The binder covered a mostly helical surface on an iron-containing redox enzyme family protein from Archangiaceae: a hydrophobic patch with charged side chains at its rim and an exposed stretch of loop alongside.

Target: MMERPTDSELMKACVARMGSRLEPAEESALRHWWAREHGHRSAFAHTLLALPESQWAAAVLQHPAARHPWYGRLAHEVSVREYAAFLLENAAYPSFLPLVRRTLDLPLTDTARAAIVRNIEDEQVPVPHADLMRRLFLAVKAKASPELPLATYPSLVDRCLVLYYGYYLEPWNLIGSLFATEAIAHYRLEHMGKGLERLGFAAADMEFISVHLACDDDHARDWGDNVIEESVRRDPRVRVTIAEGIAAALETSAHYFDDLCLRATRPDFSFEVHP

Starting minibinder, 94 residues: MTEDDREMLEEILEEAKELKDNLTPSNKQKLVQFALLAMMELGAREIFRTDERKMRLMPKFFLLYVIAVKSKDLDEIKEAAQDAIEAIEEILDE

Backbone model:
Amino acid sequence: MMERPTDSELMKACVARMGSRLEPAEESALRHWWAREHGHRSAFAHTLLALPESQWAAAVLQHPAARHPWYGRLAHEVSVREYAAFLLENAAYPSFLPLVRRTLDLPLTDTARAAIVRNIEDEQVPVPHADLMRRLFLAVKAKASPELPLATYPSLVDRCLVLYYGYYLEPWNLIGSLFATEAIAHYRLEHMGKGLERLGFAAADMEFISVHLACDDDHARDWGDNVIEESVRRDPRVRVTIAEGIAAALETSAHYFDDLCLRATRPDFSFEVHP
Amino acid sequence: MTEDDREMLEEILEEAKELKDNLTPSNKQKLVQFALLAMMELGAREIFRTDERKMRLMPKFFLLYVIAVKSKDLDEIKEAAQDAIEAIEEILDE
Repeated sequence: MMERPTDSELMKACVARMGSRLEPAEESALRHWWAREHGHRSAFAHTLLALPESQWAAAVLQHPAARHPWYGRLAHEVSVREYAAFLLENAAYPSFLPLVRRTLDLPLTDTARAAIVRNIEDEQVPVPHADLMRRLFLAVKAKASPELPLATYPSLVDRCLVLYYGYYLEPWNLIGSLFATEAIAHYRLEHMGKGLERLGFAAADMEFISVHLACDDDHARDWGDNVIEESVRRDPRVRVTIAEGIAAALETSAHYFDDLCLRATRPDFSFEVHP
Repeated sequence: MTEDDREMLEEILEEAKELKDNLTPSNKQKLVQFALLAMMELGAREIFRTDERKMRLMPKFFLLYVIAVKSKDLDEIKEAAQDAIEAIEEILDE
């Protein structure tokens, strides 16, 4: 079959099959997409593979996504309207819970499984963390205009397809992507909080920030020490796949943050960029 | 599903139909914003993240967002909106 789906068509297939399996042709198309976009193994994946897994958290913190200039703009420059748009655009990020639950299908050690289960349980306390994000957004939106400056983000579609590739085809890739997300969260959360304080929001409006800062270091340590290191020790063959998942998640996040910076400096810029 | 969940879905359904029926090139940004708002409301509620059938709503609104942003074909955008509408109607009709 000579099928060359657009990213939208591929995304539609991934959405349509959520909770089940891709059809063989859809699976082939997603695998072909991955080979095209990530088949030229990234420099960062090579960097990780040259290091022991115990050093991967430190290496991730050196990636451009970890301390991206967007976070400085969020803390010091963006308006409440731009902040609301940023929060709302983050709703496009695939739901954490189904992704993490998918990793439980892997042949995990008891230690790794327990760490993942703790992460799921922590996501529900004191209330589901997606509800904390919704509450934060509503507080910020109440001080913003009704129309938000939302933009097209081809980089966000790429970011989501990386996660769907892991979800459907390569859950060890997904392990790496989730680790990367947790490992860089502290700097992001601190700068989000600074921005909210600058914009006049009270501590009561910022429960999403404070709850996540209270547990984010523990989560990153669990993914690194108890999931990745444990899993590679048991089966070294997963090492490459995990490293590729880390690199893809960071690269697509950095590209997304680049696009956010471009919008902030060029209000007439169109983010509808065709690959 | 709670009565609050049902009310939220009914509100999303009504707005999706209105935006689909009134879609023009100049107002498709409203549909983009709506799709993301719907995702945020669904994501805040556990049943739409965990129930095997209802968890499929969120991806439909993500797809609507992506298509509304990337496509210049209004019929393609309306089709994506209609797919989301039908999914909500199936849940409400249980």

The binder's second helix lay across target Leu88, Ala92 and Phe137, while its fourth helix met target Met11, Lys12 and Val15. All structures and effects described here were computed, not measured. Each trial mutated the baseline, the best binder design up to that point.

## Trial 1: Leu37Tyr + Lys70Arg

Binder Leu37 rested against target Leu88 and Phe137, while binder Lys70 grazed target Ser8. Predicted affinity went up, and this variant became the baseline. Tyr37 lay against target Phe137 and Leu138, Arg70 settled against target Ser8, and binder Glu46 gained a salt bridge to target Arg101. Aromatic packing may have helped, though neither mutation was tested alone.

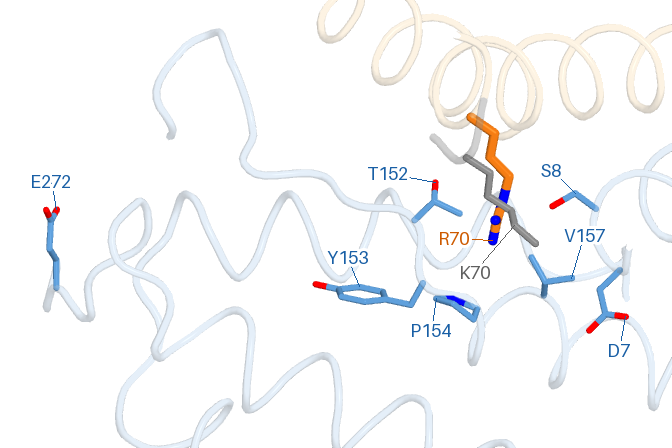
Lys70Arg, with the old side chain gray, the new one orange, and target residues including Ser8 and Tyr153 blue. Dashes in these pictures mark polar contacts in a single prediction; the description keeps to bonds found in a majority of the models.

## Trial 2: Ser26Glu + Ala44Gly

Binder Ser26, in a loop, had no consistent partner; Ala44 sat against target Asp131 and Arg134. The result was a far worse predicted binder, and the baseline stood. The variant could not be placed reliably. Glycine may have cost both a small contact and helix stability.

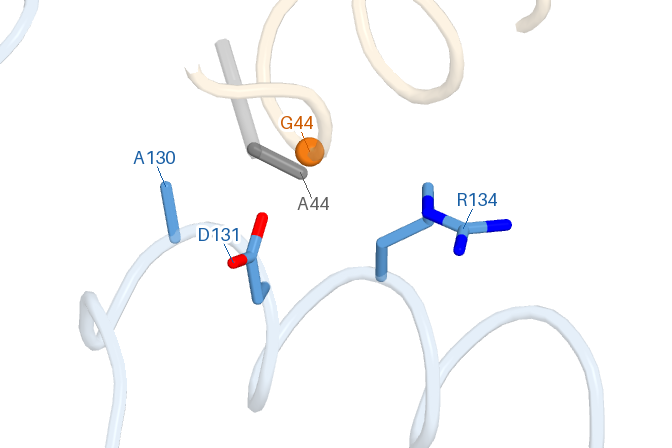
Ala44Gly beside target Asp131 and Arg134.

## Trial 3: Leu36Val + Thr50Asp

Binder Leu36 touched target Leu88, Ala92 and Leu150; Thr50, on the binder's third helix, brushed target Arg101. In predicted binding, this was a large step backward, with no dependable docking. Valine may have been too short to span the patch.

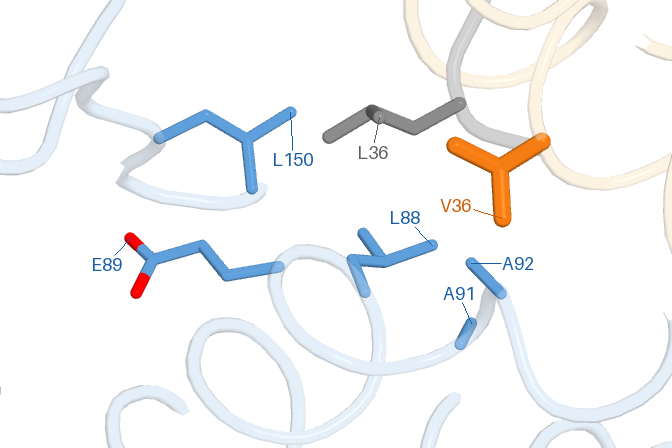
Leu36Val among target Leu88, Ala92 and Leu150.

## Trial 4: Met58Phe + Leu63Phe

On the binder's fourth helix, Met58 scarcely reached target Ser95, and Leu63 leaned on target Lys12. With these mutations the complex was predicted to form more readily, and both were kept. Phe58 reached target Val15, Phe63 stayed on target Lys12, and binder Pro59 and Phe62 gained contacts as a few on the second helix lapsed. The rings probably covered this target helix more fully.

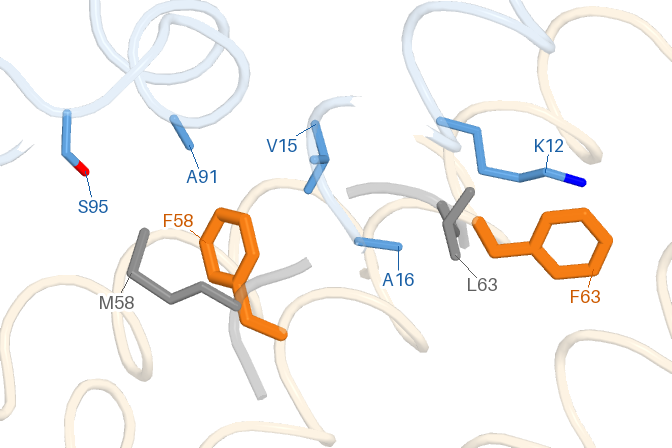
Met58Phe + Leu63Phe near target Lys12, Val15 and Ser95.

## Trial 5: Phe62Asn + Lys72Ile

Binder Phe62 covered target Met11, Lys12 and Val15; Lys72, in a binder loop, made no lasting contact. The binder was now expected to bind far less readily. Asn62 retained only target Val15, and Ile72 remained unengaged, so losing the ring's broad hydrophobic face was the likelier cause.

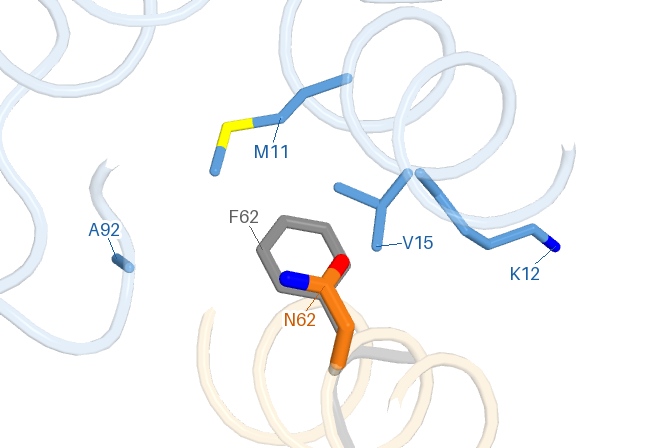
Phe62Asn with target Met11, Lys12 and Val15.

## Trial 6: Leu36Met + Met39Arg

Binder Leu36 now lay against target Leu88, Glu89 and Leu150, and binder Met39 skimmed target Ala91. This pair hurt predicted binding badly, leaving no trustworthy complex. A flexible replacement for leucine, or a charge beside nonpolar surface, could have been responsible.

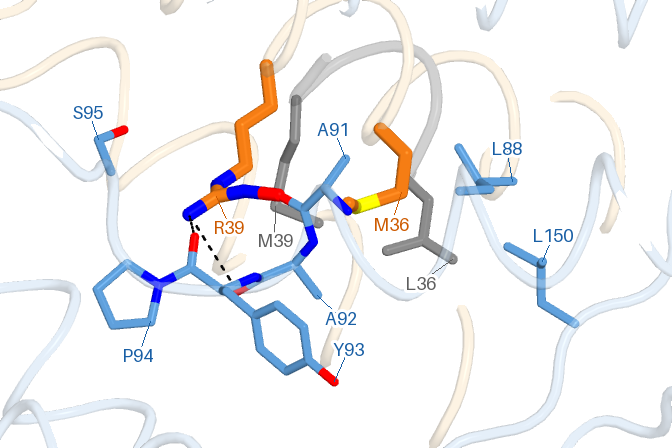
Leu36Met + Met39Arg near target Leu88, Ala91 and Leu150.

## Trial 7: Tyr37Phe + Glu41His

Binder Tyr37 touched target Phe137, and binder Glu41 formed a salt bridge with target Arg134. Predicted affinity fell sharply. Both new side chains still touched those partners, but the salt bridge was gone. The missing negative charge was the natural suspect, although tyrosine's hydroxyl went with it.

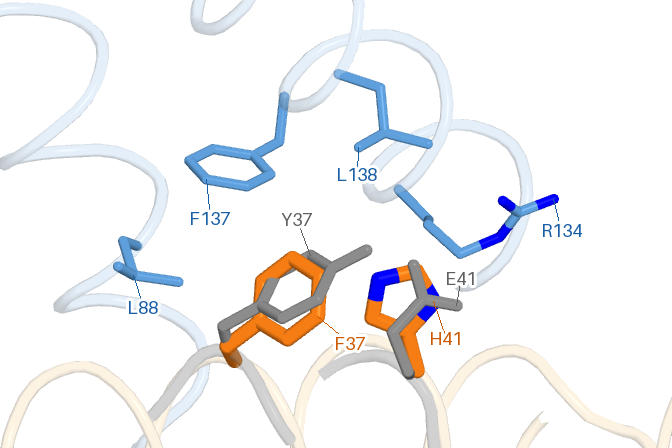
Tyr37Phe + Glu41His beside target Arg134 and Phe137.

## Trial 8: Ala44Ser + Phe58Leu

Binder Ala44 and Phe58 met target Arg134 and Val15, respectively. The prediction was a much worse binder. Ser44 kept its contact, but Leu58 no longer held onto the target. Leucine's shorter reach, or serine's lower helix propensity, might explain the loss.

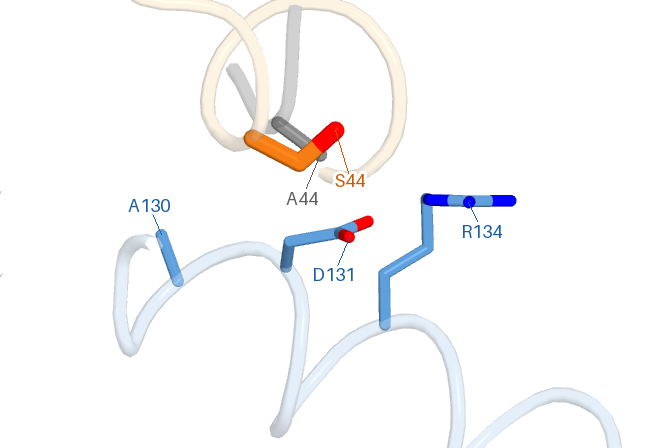
Ala44Ser near target Asp131 and Arg134.

## Trial 9: Met39Ile + Pro59Ser

Binder Met39 only grazed target Ala91, while binder Pro59 rested on target Ala16. For modelled binding, this was a step backward, though milder than the earlier losses. Ile39 engaged target Ala91, and Ser59 touched target Val15 and Ala16. However, binder Phe58 lost target Val15, which may have outweighed those gains.

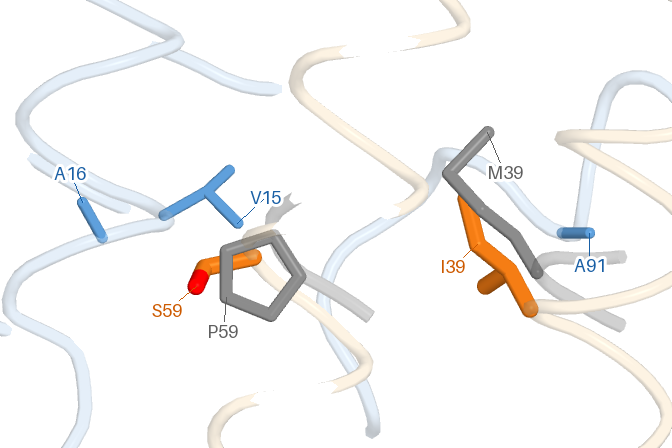
Met39Ile + Pro59Ser with target Val15, Ala16 and Ala91.

## Trial 10: Tyr37Gln + Ala44Val

Binder Tyr37 and Ala44 sat against target Phe137 and Arg134, respectively. With both replaced, the complex was expected to form far less readily, and no convincing arrangement emerged. Glutamine gave up the aromatic surface, and branched valine may have fitted the helix poorly.

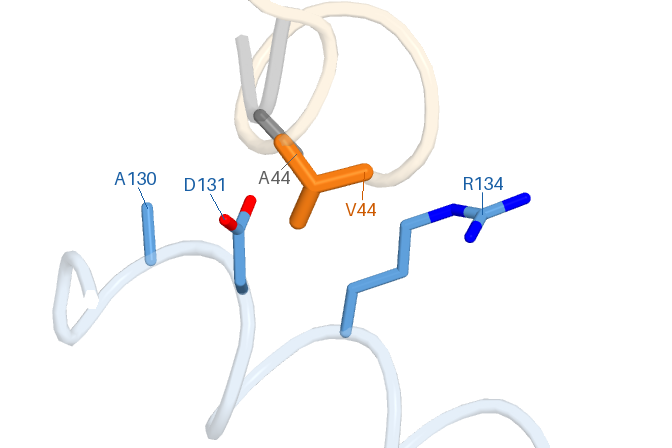
Ala44Val beside target Ala130, Asp131 and Arg134.

## Trial 11: Gln33Asp + Phe63Val

Binder Gln33 hydrogen-bonded to the backbone of target Pro146 and Leu148; binder Phe63 lay along target Lys12. The variant was predicted to bind much less readily, and its placement was uncertain. Aspartate, shorter and lacking a side-chain donor, probably could not reproduce glutamine's bonds, and valine offered less surface.

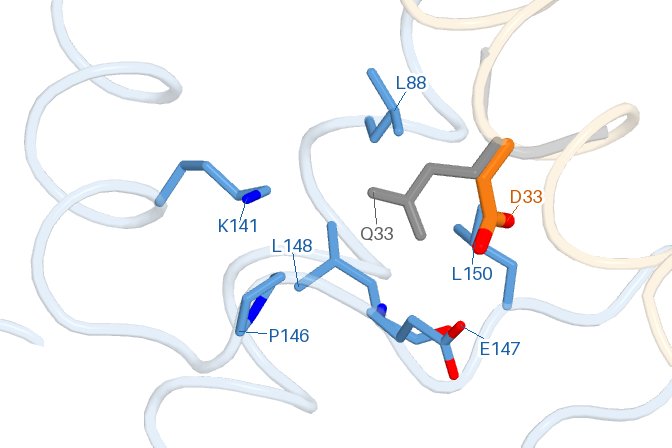
Gln33Asp, overlaid on the earlier design's pose, near target Pro146, Leu148 and Leu150.

## Trial 12: Tyr65Leu + Arg70Asn

Binder Tyr65 hydrogen-bonded to target Thr152, while binder Arg70 brushed target Ser8 and Pro275. These mutations greatly hurt computed binding and gave no reliable structure. Leucine's inability to make that hydrogen bond was one possible reason.

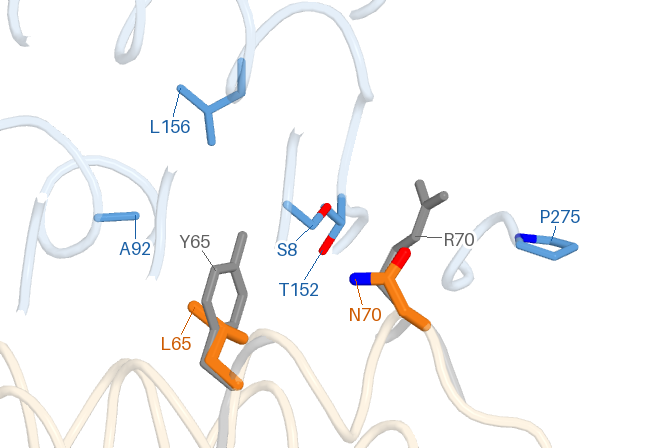
Tyr65Leu + Arg70Asn, overlaid on the earlier design's pose, with target Ser8, Thr152 and Pro275.

## Trial 13: Gln29Tyr + Arg70His

Binder Gln29 hydrogen-bonded to the backbone of target Leu150; binder Arg70 still had only its glancing contacts. Predicted affinity dropped steeply, with no well-defined binding mode. A bulky ring may have suited the target loop less well than a slender amide.

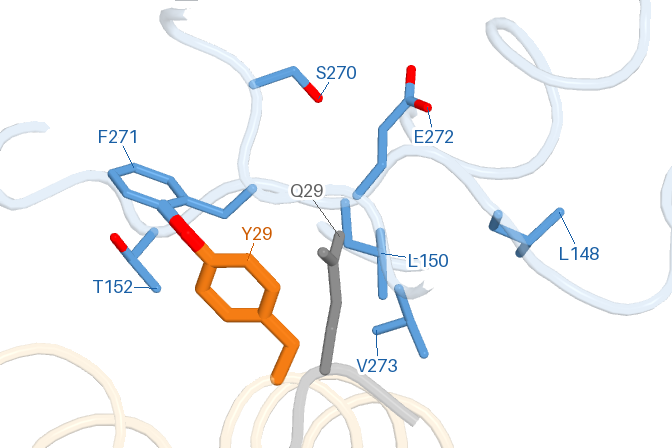
Gln29Tyr near target Leu150, Thr152 and Phe271.

## Trial 14: Met40Tyr + Val66Ala

Binder Met40 nestled among target Leu88, Ala91, Arg134 and Phe137; binder Val66 touched target Ser8. The outcome was a far poorer predicted binder. Tyr40 added target Met133 and a backbone hydrogen bond to target Leu87, and Ala66 met target Met11. But the binder shifted, its Gln33, Phe58 and Phe62 each losing a contact. The rigid ring may have made room for itself at their expense.

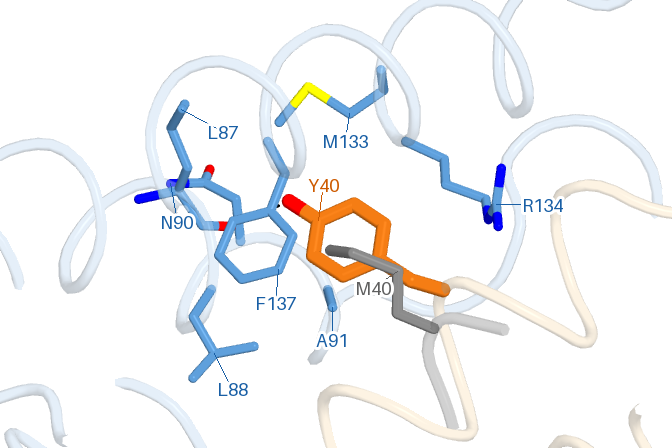
Met40Tyr among target Leu87, Leu88, Met133 and Phe137.

## Trial 15: Met40Trp + Tyr65Phe

Binder Met40 occupied that same pocket, and Tyr65 bonded to target Thr152. In predicted binding, this was another large setback, and the binder had no clear position. Tryptophan may have overfilled the pocket, while phenylalanine lacked tyrosine's hydrogen-bonding hydroxyl.

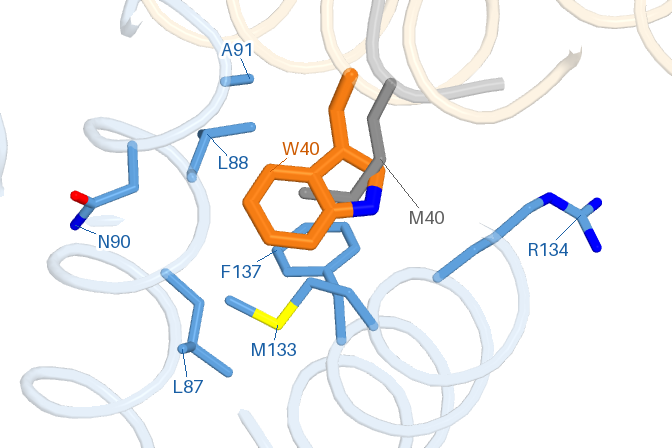
Met40Trp with target Leu88, Ala91, Arg134 and Phe137.

## Trial 16: Lys30Arg + Gln33Ala

Binder Lys30 touched target Glu147; binder Gln33 held the loop backbone and lay against target Leu148 and Leu150. After mutation, the complex was predicted to form much less readily. Arg30 found no stable partner, and Ala33 merely brushed target Leu88 and Leu150. As in trial 11, losing glutamine's hydrogen bonds seemed the likelier cause.

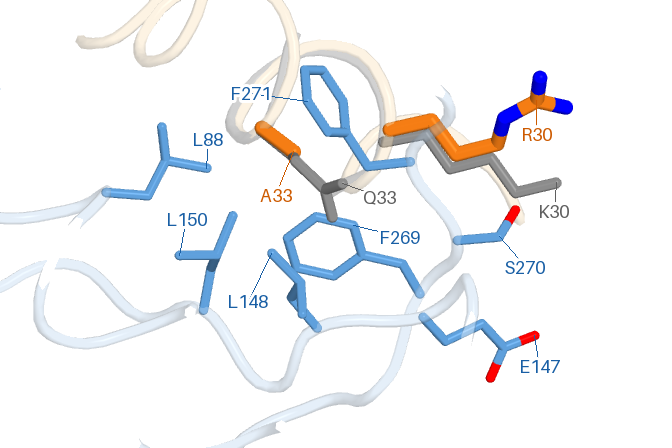
Lys30Arg + Gln33Ala beside target Glu147, Leu148 and Leu150.

## Trial 17: Leu19His + Arg70Glu

Leu19, on the binder's first helix, had no regular target contact, and Arg70 just reached target Ser8 and Pro275. The binder was now predicted to bind more readily, and both mutations were kept. Glu70 hydrogen-bonded to target Ser8 and Tyr153, while binder Met39 and Phe62 gained contact with target Ala92. His19 stayed unengaged, making glutamate the more plausible contributor, though it was not tested alone.

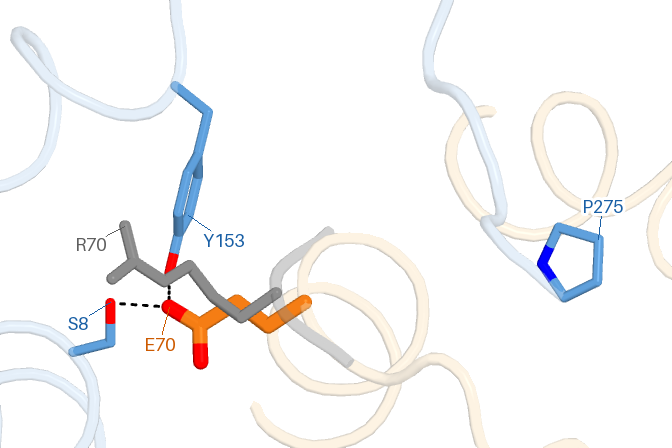
Arg70Glu with target Ser8, Tyr153 and Pro275.

## The best design

The trial 17 variant was best overall, with far better predicted binding than the start and a confidently modelled interface. It carried Leu19His + Leu37Tyr + Met58Phe + Leu63Phe + Lys70Glu.

Final sequence: MTEDDREMLEEILEEAKEHKDNLTPSNKQKLVQFALYAMMELGAREIFRTDERKMRLFPKFFFLYVIAVESKDLDEIKEAAQDAIEAIEEILDE

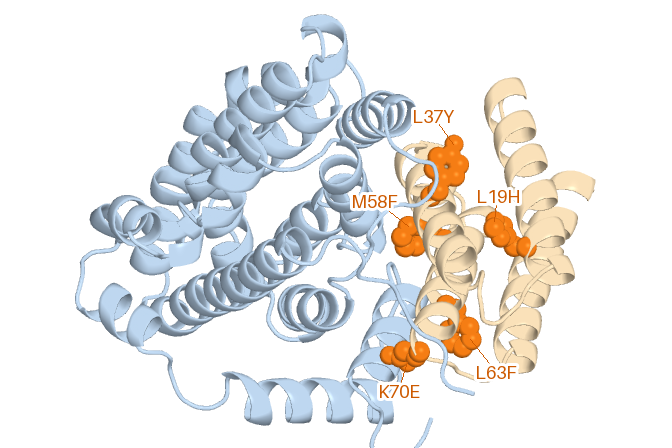
The final complex, target pale blue and binder pale orange, with side chains that differ from the start as orange spheres.

## What this target wanted

Because mutations came in pairs, preferences at single positions remained inferences. On the binder's second helix, the predictions favored a hydrophobic center: leucine at 36, an aromatic tyrosine at 37 and a flexible methionine at 40, over target Leu88 and Phe137. Polar anchors flanked it, with binder Gln33 bonding to the target loop's backbone and binder Glu41 pairing with target Arg134, beside a small alanine at binder position 44.

On the fourth helix, they favored phenylalanines at 58, 62 and 63 against target Met11, Lys12 and Val15, with binder Tyr65 and a hydrogen-bonding Glu70 near target Tyr153.

They disfavored variants that shrank the binder's aromatic side chains, removed the amide at 33 or the acid at 41, replaced Leu36 or Ala44, or put a large ring at 29 or 40. Extra local contacts did not improve predicted binding when anchors such as binder Gln33 and Phe58 lost their hold.